# Antibody variants against trehalose-6-phosphate synthase

The target is trehalose-6-phosphate synthase from Pseudomonadota, possibly a single domain of it, and the binder is an antibody Fv.

Target sequence: MKIFRYSDVGLVTPLRDGMNLVAKEYVAAQDPANPGVLVLSQFAGAANELTSALIVNPYDRDEVAAALDRALTMSLAERISRHAEMLDVIVKTILTTGRSASLAT

Starting design: VH: QVELVQSGAEVKKPGESLKISCKGSGYTSKFGWDGWVRQAPGKGLEWMGEIFTARDLIEYSPSFQGQVTISADKSISTAYLQWSSLKASDTAMYYCARTASGGVEYAYWGQGTLVTVSS VL: DIALTQPASVSGSPGQSITISCTGTSSDIGNYNGLSWYQQHPGKAPKLMIYEVSKRASGVSNRFSGSKSGNTASLTISGLQAEDEADYYCSSDSTDPIITVFGGGTKLTVL

In silico complex, binder last:
């Protein structure tokens, strides 16, 4: 097991709805050839959109620990596949909500 | 409905080149790995490698690294497997397969391309 | 290790339940949740049956179930039927140096 195969893990686990932009910014900031893994609270509103994240109950410490372990051992192919789905959702949300006009400048 | 249609059977001689194809249709997501799986006569499945066509990212099995070339043409939804110089031991059935959206499991399979290499 | 070990063959009678094992390492099975099972009839392409250890693929009978314990994954087929006679392969994403690995395959015979 080589250390450079362990990419960054984004842990975004609010105990209530919040940090949705943080989760989306994490996904958008990743290298598409070597992306990290998002572990996301089921209570974040973004959890309904970013269904390819590792969704956890932040009150369940065992579930969070298991998700972190899964994220650290996830294959490159799976990380790329999950990241591609999430980034597509984010881009489409920006275009649908009208942020596309500011990005086009 | 996703369908993968592979190029027809090939009969070749050792030393010849070959490029076989896998054309996909009916995709609900453009984000998937297109893999190649070899099966020698009477033997099990061997993973050769895969390509993520949306990002042009390629992974090879160490056993096949440098032995074949995996490529794709996104404009026609087609993946390729290519040899520069075939060997008799390349005689096998070759399957293409595509992952489910957001996953790594091969949910969709082509019908196979039989490659026969004989001297 | 890069190998997933399956028994070469298993057999059962119609109506029985059988289990096919797939043994690997902690990185291939014990700590990994992306394990899949494929069915292959003679002369046909493989068909995805189970993914993520225990999830059934679309259109797959609930007679097929998957589980794991430690470093061993299991495919269980209940209510065995003649059409279940096929080769079965487990698959995992092994991390070093192989990205995807198939087990050696198990021939299921229905007697």
């Amino acid at each position: 097991m080589k250390i450079f195969r362990y990419s960054d893990v984004g842990l975004v686990t609010p105990l209530r709805d919040g940090m949705n932009l943080v989760a989306k910014e994490y996904v958008a900031a990743q290298d598409p050839a070597n992306p990290g893994v998002l572990v996301l609270s089921q209570f974040a509103g973004a959890a309904n959109e970013l269904t390819s994240a590792l969704i956890v109950n932040p009150y369940d410490r065992d579930e969070v620990a298991a998700a972190l372990d899964r994220a650290l051992t996830m294959s490159l192919a799976e990380r790329i596949s999950r990241h591609a789905e999430m980034l597509d959702v984010i881009v489409k949300t920006i275009l649908t909500t009208g942020r596309s006009a500011s990005l086009a400048t | 409905q996703v369908e993968l249609v592979q190029s027809g059977a090939e009969v070749k001689k050792p030393g010849e080149s070959l490029k076989i194809s896998c054309k996909g249709s009916g995709y609900t997501s453009k984000f998937g790995w297109d893999g190649w799986v070899r099966q020698a006569p009477g033997k099990g499945l061997e993973w050769m490698g895969e390509i993520f066509t949306a990002r042009d990212l390629i992974e090879y099995s160490p056993s096949f690294q440098g032995q074949v070339t995996i490529s794709a043409d996104k404009s026609i939804s087609t993946a390729y497997l290519q040899w520069s110089s075939l060997k008799a031991s390349d005689t096998a059935m070759y399957y293409c397969a595509r992952t489910a959206s957001g996953g790594v499991e091969y949910a969709y399979w082509g019908q196979g391309t039989l490659v026969t290499v004989s001297s | 290790d890069i190998a997933l070990t399956q028994p070469a063959s298993v057999s059962g009678s119609p109506g029985q339940s059988i289990t096919i094992s797939c043994t690997g390492t902690s990185s291939d099975i014990g700590n990994y949740n992306g394990l899949s099972w494929y069915q292959q009839h003679p002369g046909k392409a493989p068909k995805l049956m189970i993914y993520e250890v225990s999830k059934r693929a679309s259109g797959v009978s609930n007679r097929f179930s998957g589980s794991k314990s430690g470093n061993t994954a299991s495919l269980t087929i209940s209510g065995l039927q003649a059409e279940d006679e096929a080769d079965y392969y487990c698959s995992s994403d092994s991390t070093d140096p192989i990205i995807t690995v198939f087990g050696g395959g198990t021939k299921l015979t229905v007697l």

All structures and binding outcomes here are computer predictions, not measurements. Residues are numbered sequentially along each chain.

The starting design sits mainly along one target helix. Heavy-chain Phe31, Trp33 and Phe52 cover target Ala77, Ile80, Ser81, Ala84 and Asp88, while heavy-chain Arg55 and Leu57 reach a loop at target Pro32 and Ala33. CDR-H3 also meets the helix, and light-chain Tyr32 hydrogen-bonds to target Glu78. This design is the current lead at the outset.

## 1. Light-chain D96E

Light-chain D96E leaves predicted binding about the same, so the lead stands. Neither acid holds a steady target contact from this CDR-L3 position. A hydrogen bond appears between light-chain Asp93 and target Ser75, without evident benefit.

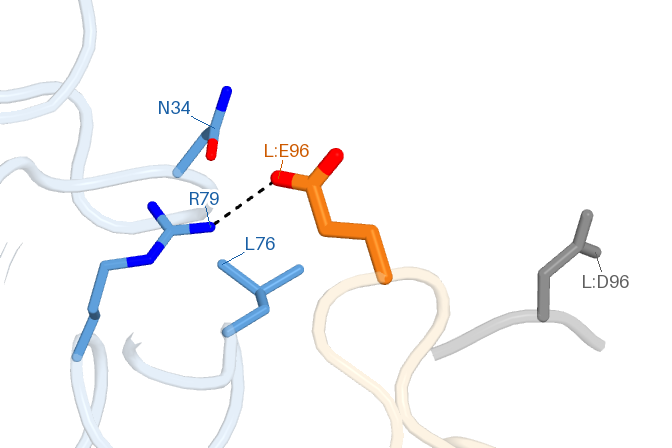
Light-chain D96E near target Asn34, Leu76 and Arg79 (blue), with the old side chain gray, the new one orange and the old binder overlaid on the new pose. Dashes in these pictures mark polar contacts in a single prediction; the discussion ignores those that don't recur across predictions.

## 2. Heavy-chain F52Q

Heavy-chain F52Q is predicted to weaken binding greatly. The CDR-H2 phenylalanine lies against target Ile80, Ser81 and Ala84, and the glutamine variant cannot be placed reliably. A polar amide probably makes a poor cover for this largely nonpolar patch.

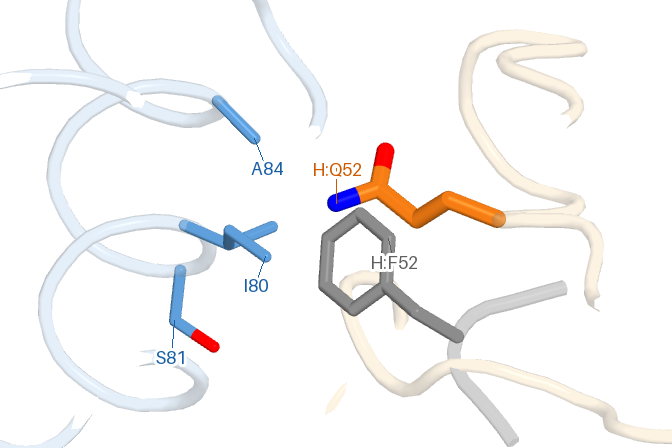
Heavy-chain F52Q with target Ile80, Ser81 and Ala84.

## 3. Heavy-chain R55Y

Heavy-chain R55Y comes out about level in the prediction and is not kept. Tyrosine retains packing on target Pro32 and Ala84 and adds Ile80, but gives up arginine's hydrogen bonds to His83 and the Pro32 backbone. Bonds to target Glu85 also disappear elsewhere. Extra nonpolar contact may offset these polar losses.

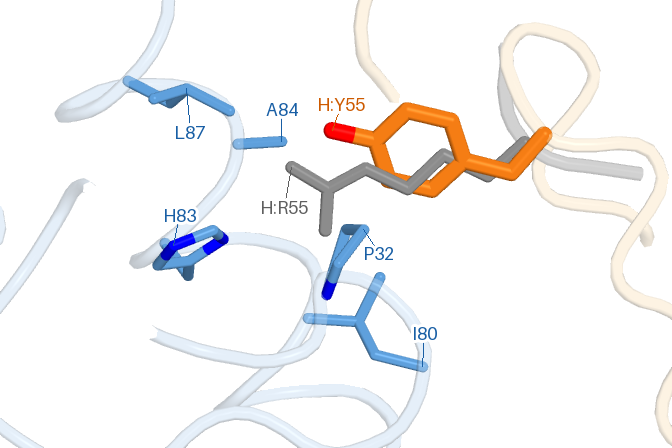
Heavy-chain R55Y with target Pro32, Ile80, His83 and Ala84.

## 4. Heavy-chain G102N

With heavy-chain G102N, predicted binding is stronger, and this variant becomes the current lead. The CDR-H3 glycine offers only a backbone hydrogen bond to target Ser81. Asparagine bonds to target Ser52, rests against Ser52 and Arg82, and bonds to Arg82 through its own backbone. The amide plausibly helps by engaging a target loop beside the helix.

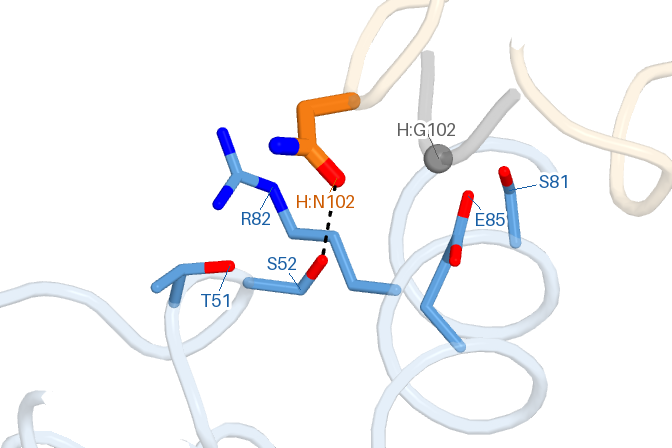
Heavy-chain G102N with target Ser52, Ser81 and Arg82.

## 5. Heavy-chain F52M and light-chain I98V

Heavy-chain F52M with light-chain I98V comes out behind in the prediction. Methionine keeps target Ile80 and Ser81 but misses Ala84. In CDR-L3, the shorter valine keeps target Leu76 but misses Ala77. Heavy-chain Arg55 also lets go of target Pro32. Thinner packing is a likely cause, though neither edit can be singled out.

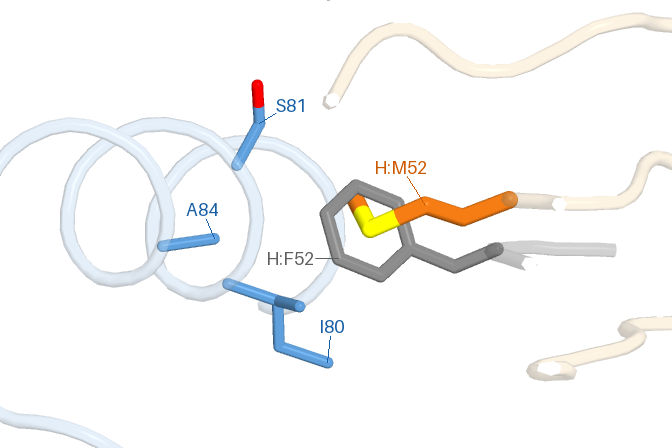
Heavy-chain F52M with target Ile80, Ser81 and Ala84.

## 6. Heavy-chain F31K

After heavy-chain F31K, the modelled interaction gets weaker. Lysine preserves this CDR-H1 position's contacts with target Ser81, Ala84, Glu85 and Asp88, and even adds a salt bridge to Asp88. The contacts alone do not explain the loss, but a flexible, charged chain may cover the helix less well than a flat ring.

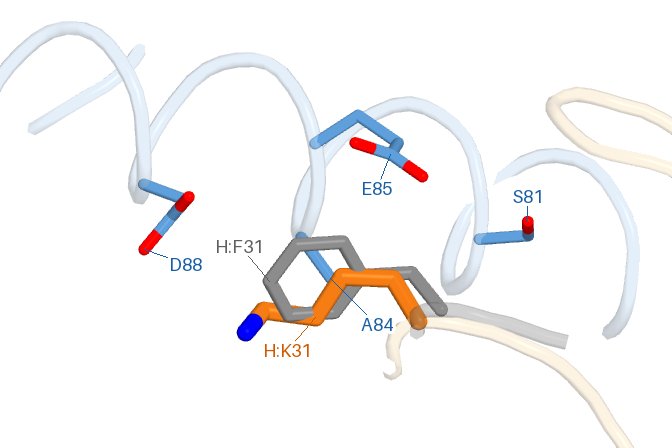
Heavy-chain F31K with target Ala84, Glu85 and Asp88.

## 7. Heavy-chain W33M and light-chain I98W

Together, heavy-chain W33M and light-chain I98W make predicted binding much weaker. In CDR-H1, methionine still touches target Ala77 and Ile80, but lacks the indole NH that bonds to the Ala77 backbone. The new light-chain tryptophan keeps target Ala77 and loses Leu76, and heavy-chain Ser29 loses its bond to target Glu85. Either edit, or both, could be responsible.

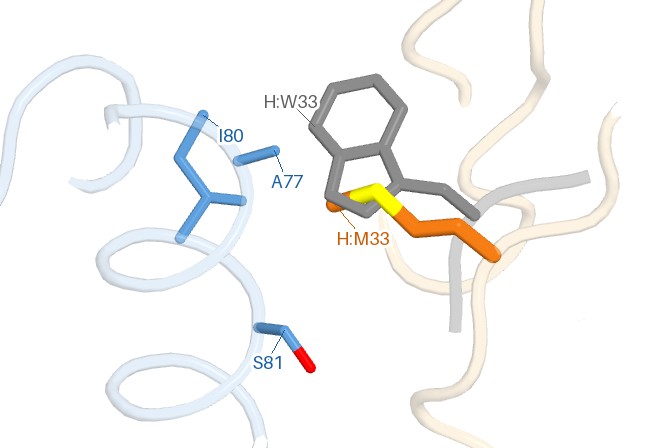
Heavy-chain W33M with target Ala77, Ile80 and Ser81.

## 8. Heavy-chain K30H and F52E

The heavy-chain pair K30H and F52E falls far behind in the prediction, with no dependable bound arrangement. The first edit removes a positive charge near target Lys92, and the second puts an acid where the ring covers target Ile80, Ser81 and Ala84. The F52Q result makes the acid the likelier cause, although the edits are not separated here.

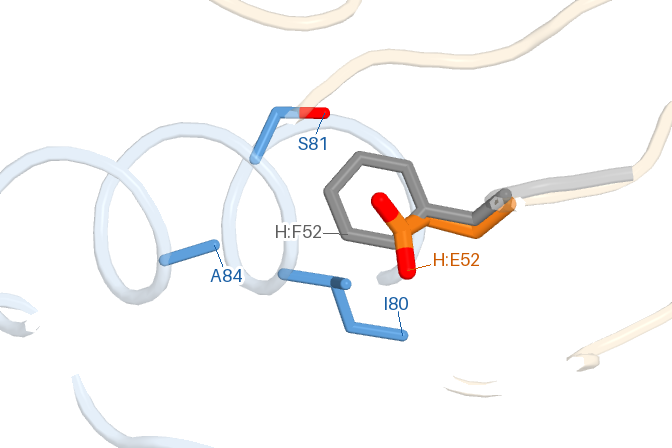
Heavy-chain F52E with target Ile80, Ser81 and Ala84.

## 9. Heavy-chain L57I

Heavy-chain L57I leaves the modelled interaction essentially unchanged, and the lead stays. Both isomers rest on target Ile80 from CDR-H2. Isoleucine adds target Ala33, while light-chain Tyr32 slips off target Ser75. The site appears to accept either branching pattern.

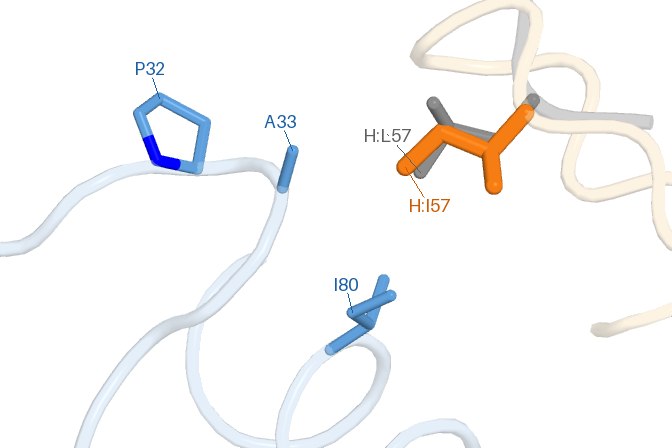
Heavy-chain L57I with target Pro32, Ala33 and Ile80.

## 10. Heavy-chain L57I and V104S

Combining heavy-chain L57I and V104S is predicted to strengthen binding, and both join G102N in the current lead. Isoleucine stays on target Ile80. In CDR-H3, valine's packing on target Ala77 and Glu78 gives way to a serine that only grazes Ser75 and Glu78. Heavy-chain Phe31 loses its backbone bond to target Ser81, but light-chain Asn33 gains a hydrogen bond to target Asp69, and the light-chain Thr95 backbone gains one to target Arg79.

Since L57I alone is neutral, the gain points to V104S, by itself or in concert with it. A smaller, polar residue may let the light chain settle closer.

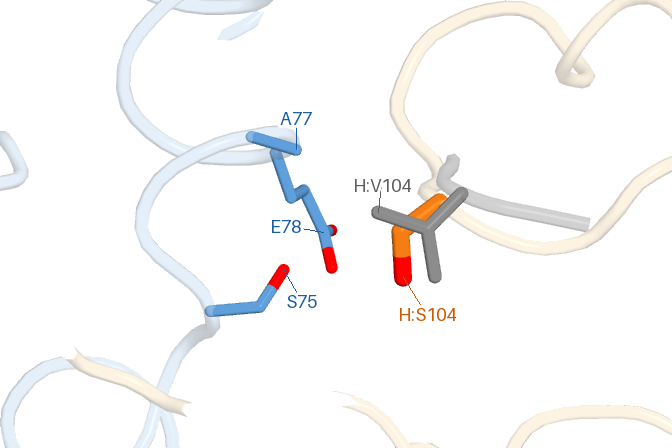
Heavy-chain V104S with target Ser75, Ala77 and Glu78.

## 11. Heavy-chain N102D and light-chain I98T

With heavy-chain N102D and light-chain I98T, predicted binding is weaker. Aspartate still contacts target Ser52 and Arg82, but loses the backbone bond to Arg82 and brings negative charge near Glu85. Threonine gives up isoleucine's hold on target Leu76 and Ala77, and the light-chain bonds to target Asp69 and Arg79 vanish. Repulsion and lost packing could both contribute.

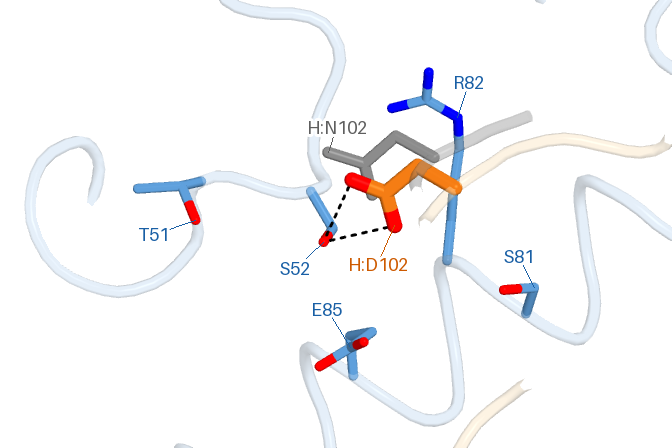
Heavy-chain N102D with target Ser52, Arg82 and Glu85.

## 12. Heavy-chain R55N and light-chain Y32R

Heavy-chain R55N plus light-chain Y32R is predicted to weaken binding. Asparagine, probably too short, keeps none of arginine's contacts with target Pro32, His83 and Ala84. In CDR-L1, both old and new residues merely brush target Thr73. A salt bridge forms between heavy-chain Lys30 and target Asp88, while light-chain Asn33 loses target Asp69. The share of each edit remains open.

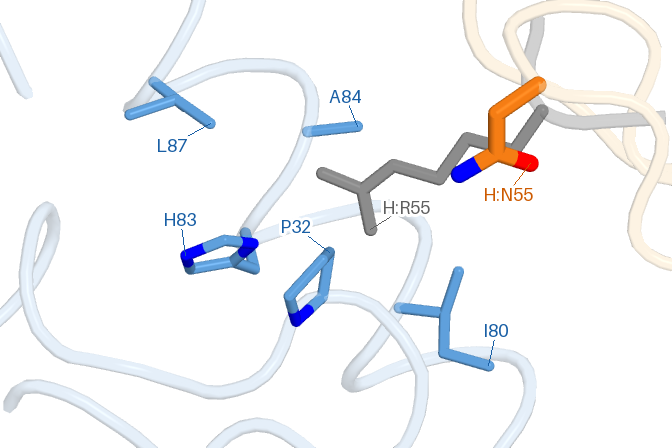
Heavy-chain R55N with target Pro32, His83 and Ala84.

## 13. Heavy-chain G103R

Heavy-chain G103R makes little difference to predicted binding and is not adopted. Glycine hardly meets target Glu78 and Ser81, whereas arginine forms a salt bridge with Glu78 but also approaches target Arg70 and Arg82. Attraction and repulsion may cancel at this CDR-H3 position.

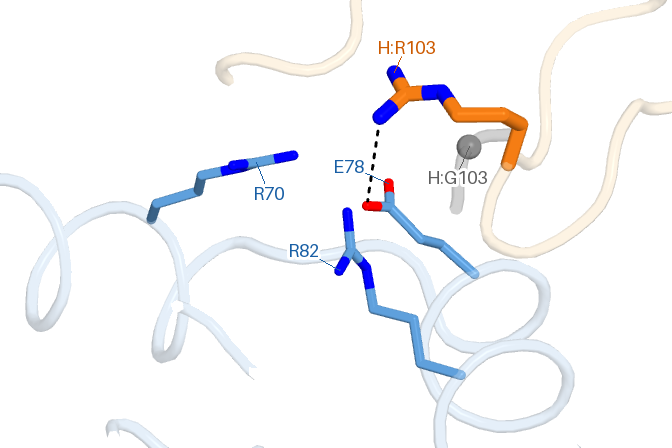
Heavy-chain G103R with target Arg70, Glu78 and Arg82.

## 14. Heavy-chain I57R

With heavy-chain I57R, the modelled interaction gets far weaker. Isoleucine sits against target Ile80, and the arginine variant has no trustworthy placement. Given that leucine and isoleucine perform alike, this site probably needs a compact hydrophobic group and cannot house a long, charged one.

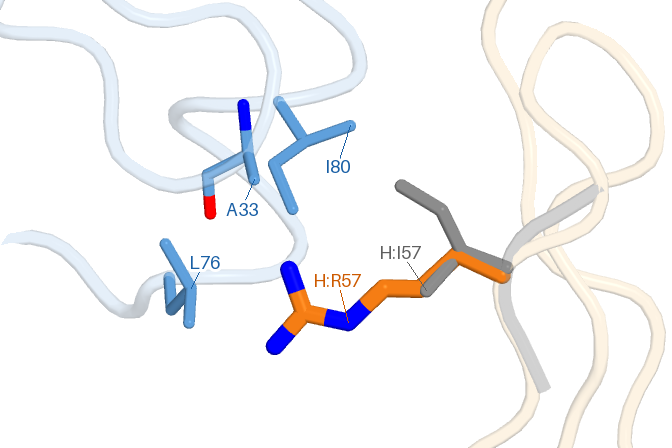
Heavy-chain I57R, overlaid on the earlier design's pose, with target Ala33, Leu76 and Ile80.

## 15. Light-chain Y32G

Light-chain Y32G comes out ahead in the prediction and is carried into the current lead. Tyrosine only skims target Thr73 and Ser75, and glycine skims Thr73. Light-chain Asn33 trades its bond to target Asp69 for one to the Arg70 backbone, and light-chain Ile98 loses target Ala77. Heavy-chain Phe31 regains its backbone bond to target Ser81, and heavy-chain Ser104 settles against target Glu78. Removing a bulky, little-used ring may let neighboring residues seat better.

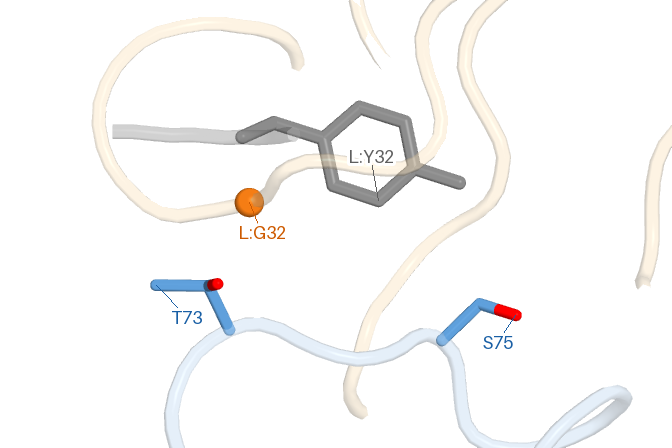
Light-chain Y32G with target Thr73 and Ser75.

## 16. Heavy-chain F31L

Heavy-chain F31L is predicted to weaken binding sharply. Leucine still touches target Ala84 and Glu85, but loses Asp88 and the backbone bond to Ser81. Light-chain Asn33 and Glu52 also lose contacts with target Arg70. Taken with F31K, this suggests that the ring's shape and reach matter beyond simple hydrophobicity.

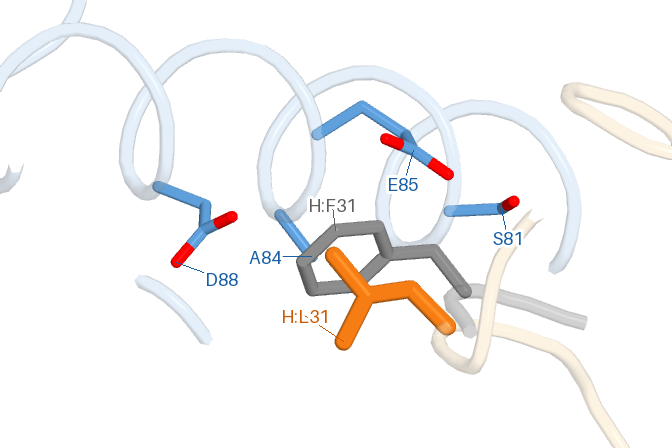
Heavy-chain F31L with target Ser81, Ala84, Glu85 and Asp88.

## The final design

The best design is variant 15, carrying heavy-chain L57I, G102N and V104S and light-chain Y32G. Its predicted binding is far stronger than the starting design's, and its interface is modelled with confidence.

Final design: VH: QVELVQSGAEVKKPGESLKISCKGSGYTSKFGWDGWVRQAPGKGLEWMGEIFTARDIIEYSPSFQGQVTISADKSISTAYLQWSSLKASDTAMYYCARTASNGSEYAYWGQGTLVTVSS VL: DIALTQPASVSGSPGQSITISCTGTSSDIGNGNGLSWYQQHPGKAPKLMIYEVSKRASGVSNRFSGSKSGNTASLTISGLQAEDEADYYCSSDSTDPIITVFGGGTKLTVL

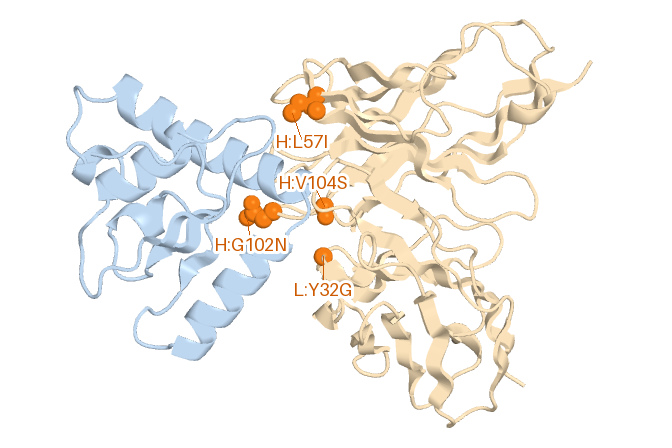
The final complex, with the target pale blue, the binder pale orange and side chains that differ from the start as orange spheres.

## What this target wants

The predictions favor an aromatic cover along the target helix from Ala77 to Asp88, supplied by heavy-chain Phe31, Phe52 and probably Trp33, which is tested only in a pair. Beside them, heavy-chain position 57 suits leucine or isoleucine against target Ile80, and position 55 suits a large residue, arginine or tyrosine, that reaches target Pro32.

At heavy-chain position 102, the preference is for a neutral amide linking target Ser52 and Arg82. Small residues are favored at heavy-chain 104 and light-chain 32, apparently giving the light chain room to hydrogen-bond along target Arg70 to Arg79. Light-chain Ile98 on target Leu76 seems worth keeping, though that evidence comes only from paired edits.

The predictions disfavor polar or charged replacements over target Ile80 and Ala84 at heavy-chain 52 and 57, and loss of the ring at heavy-chain 31. An added salt bridge is not enough to improve predicted binding in any of these variants.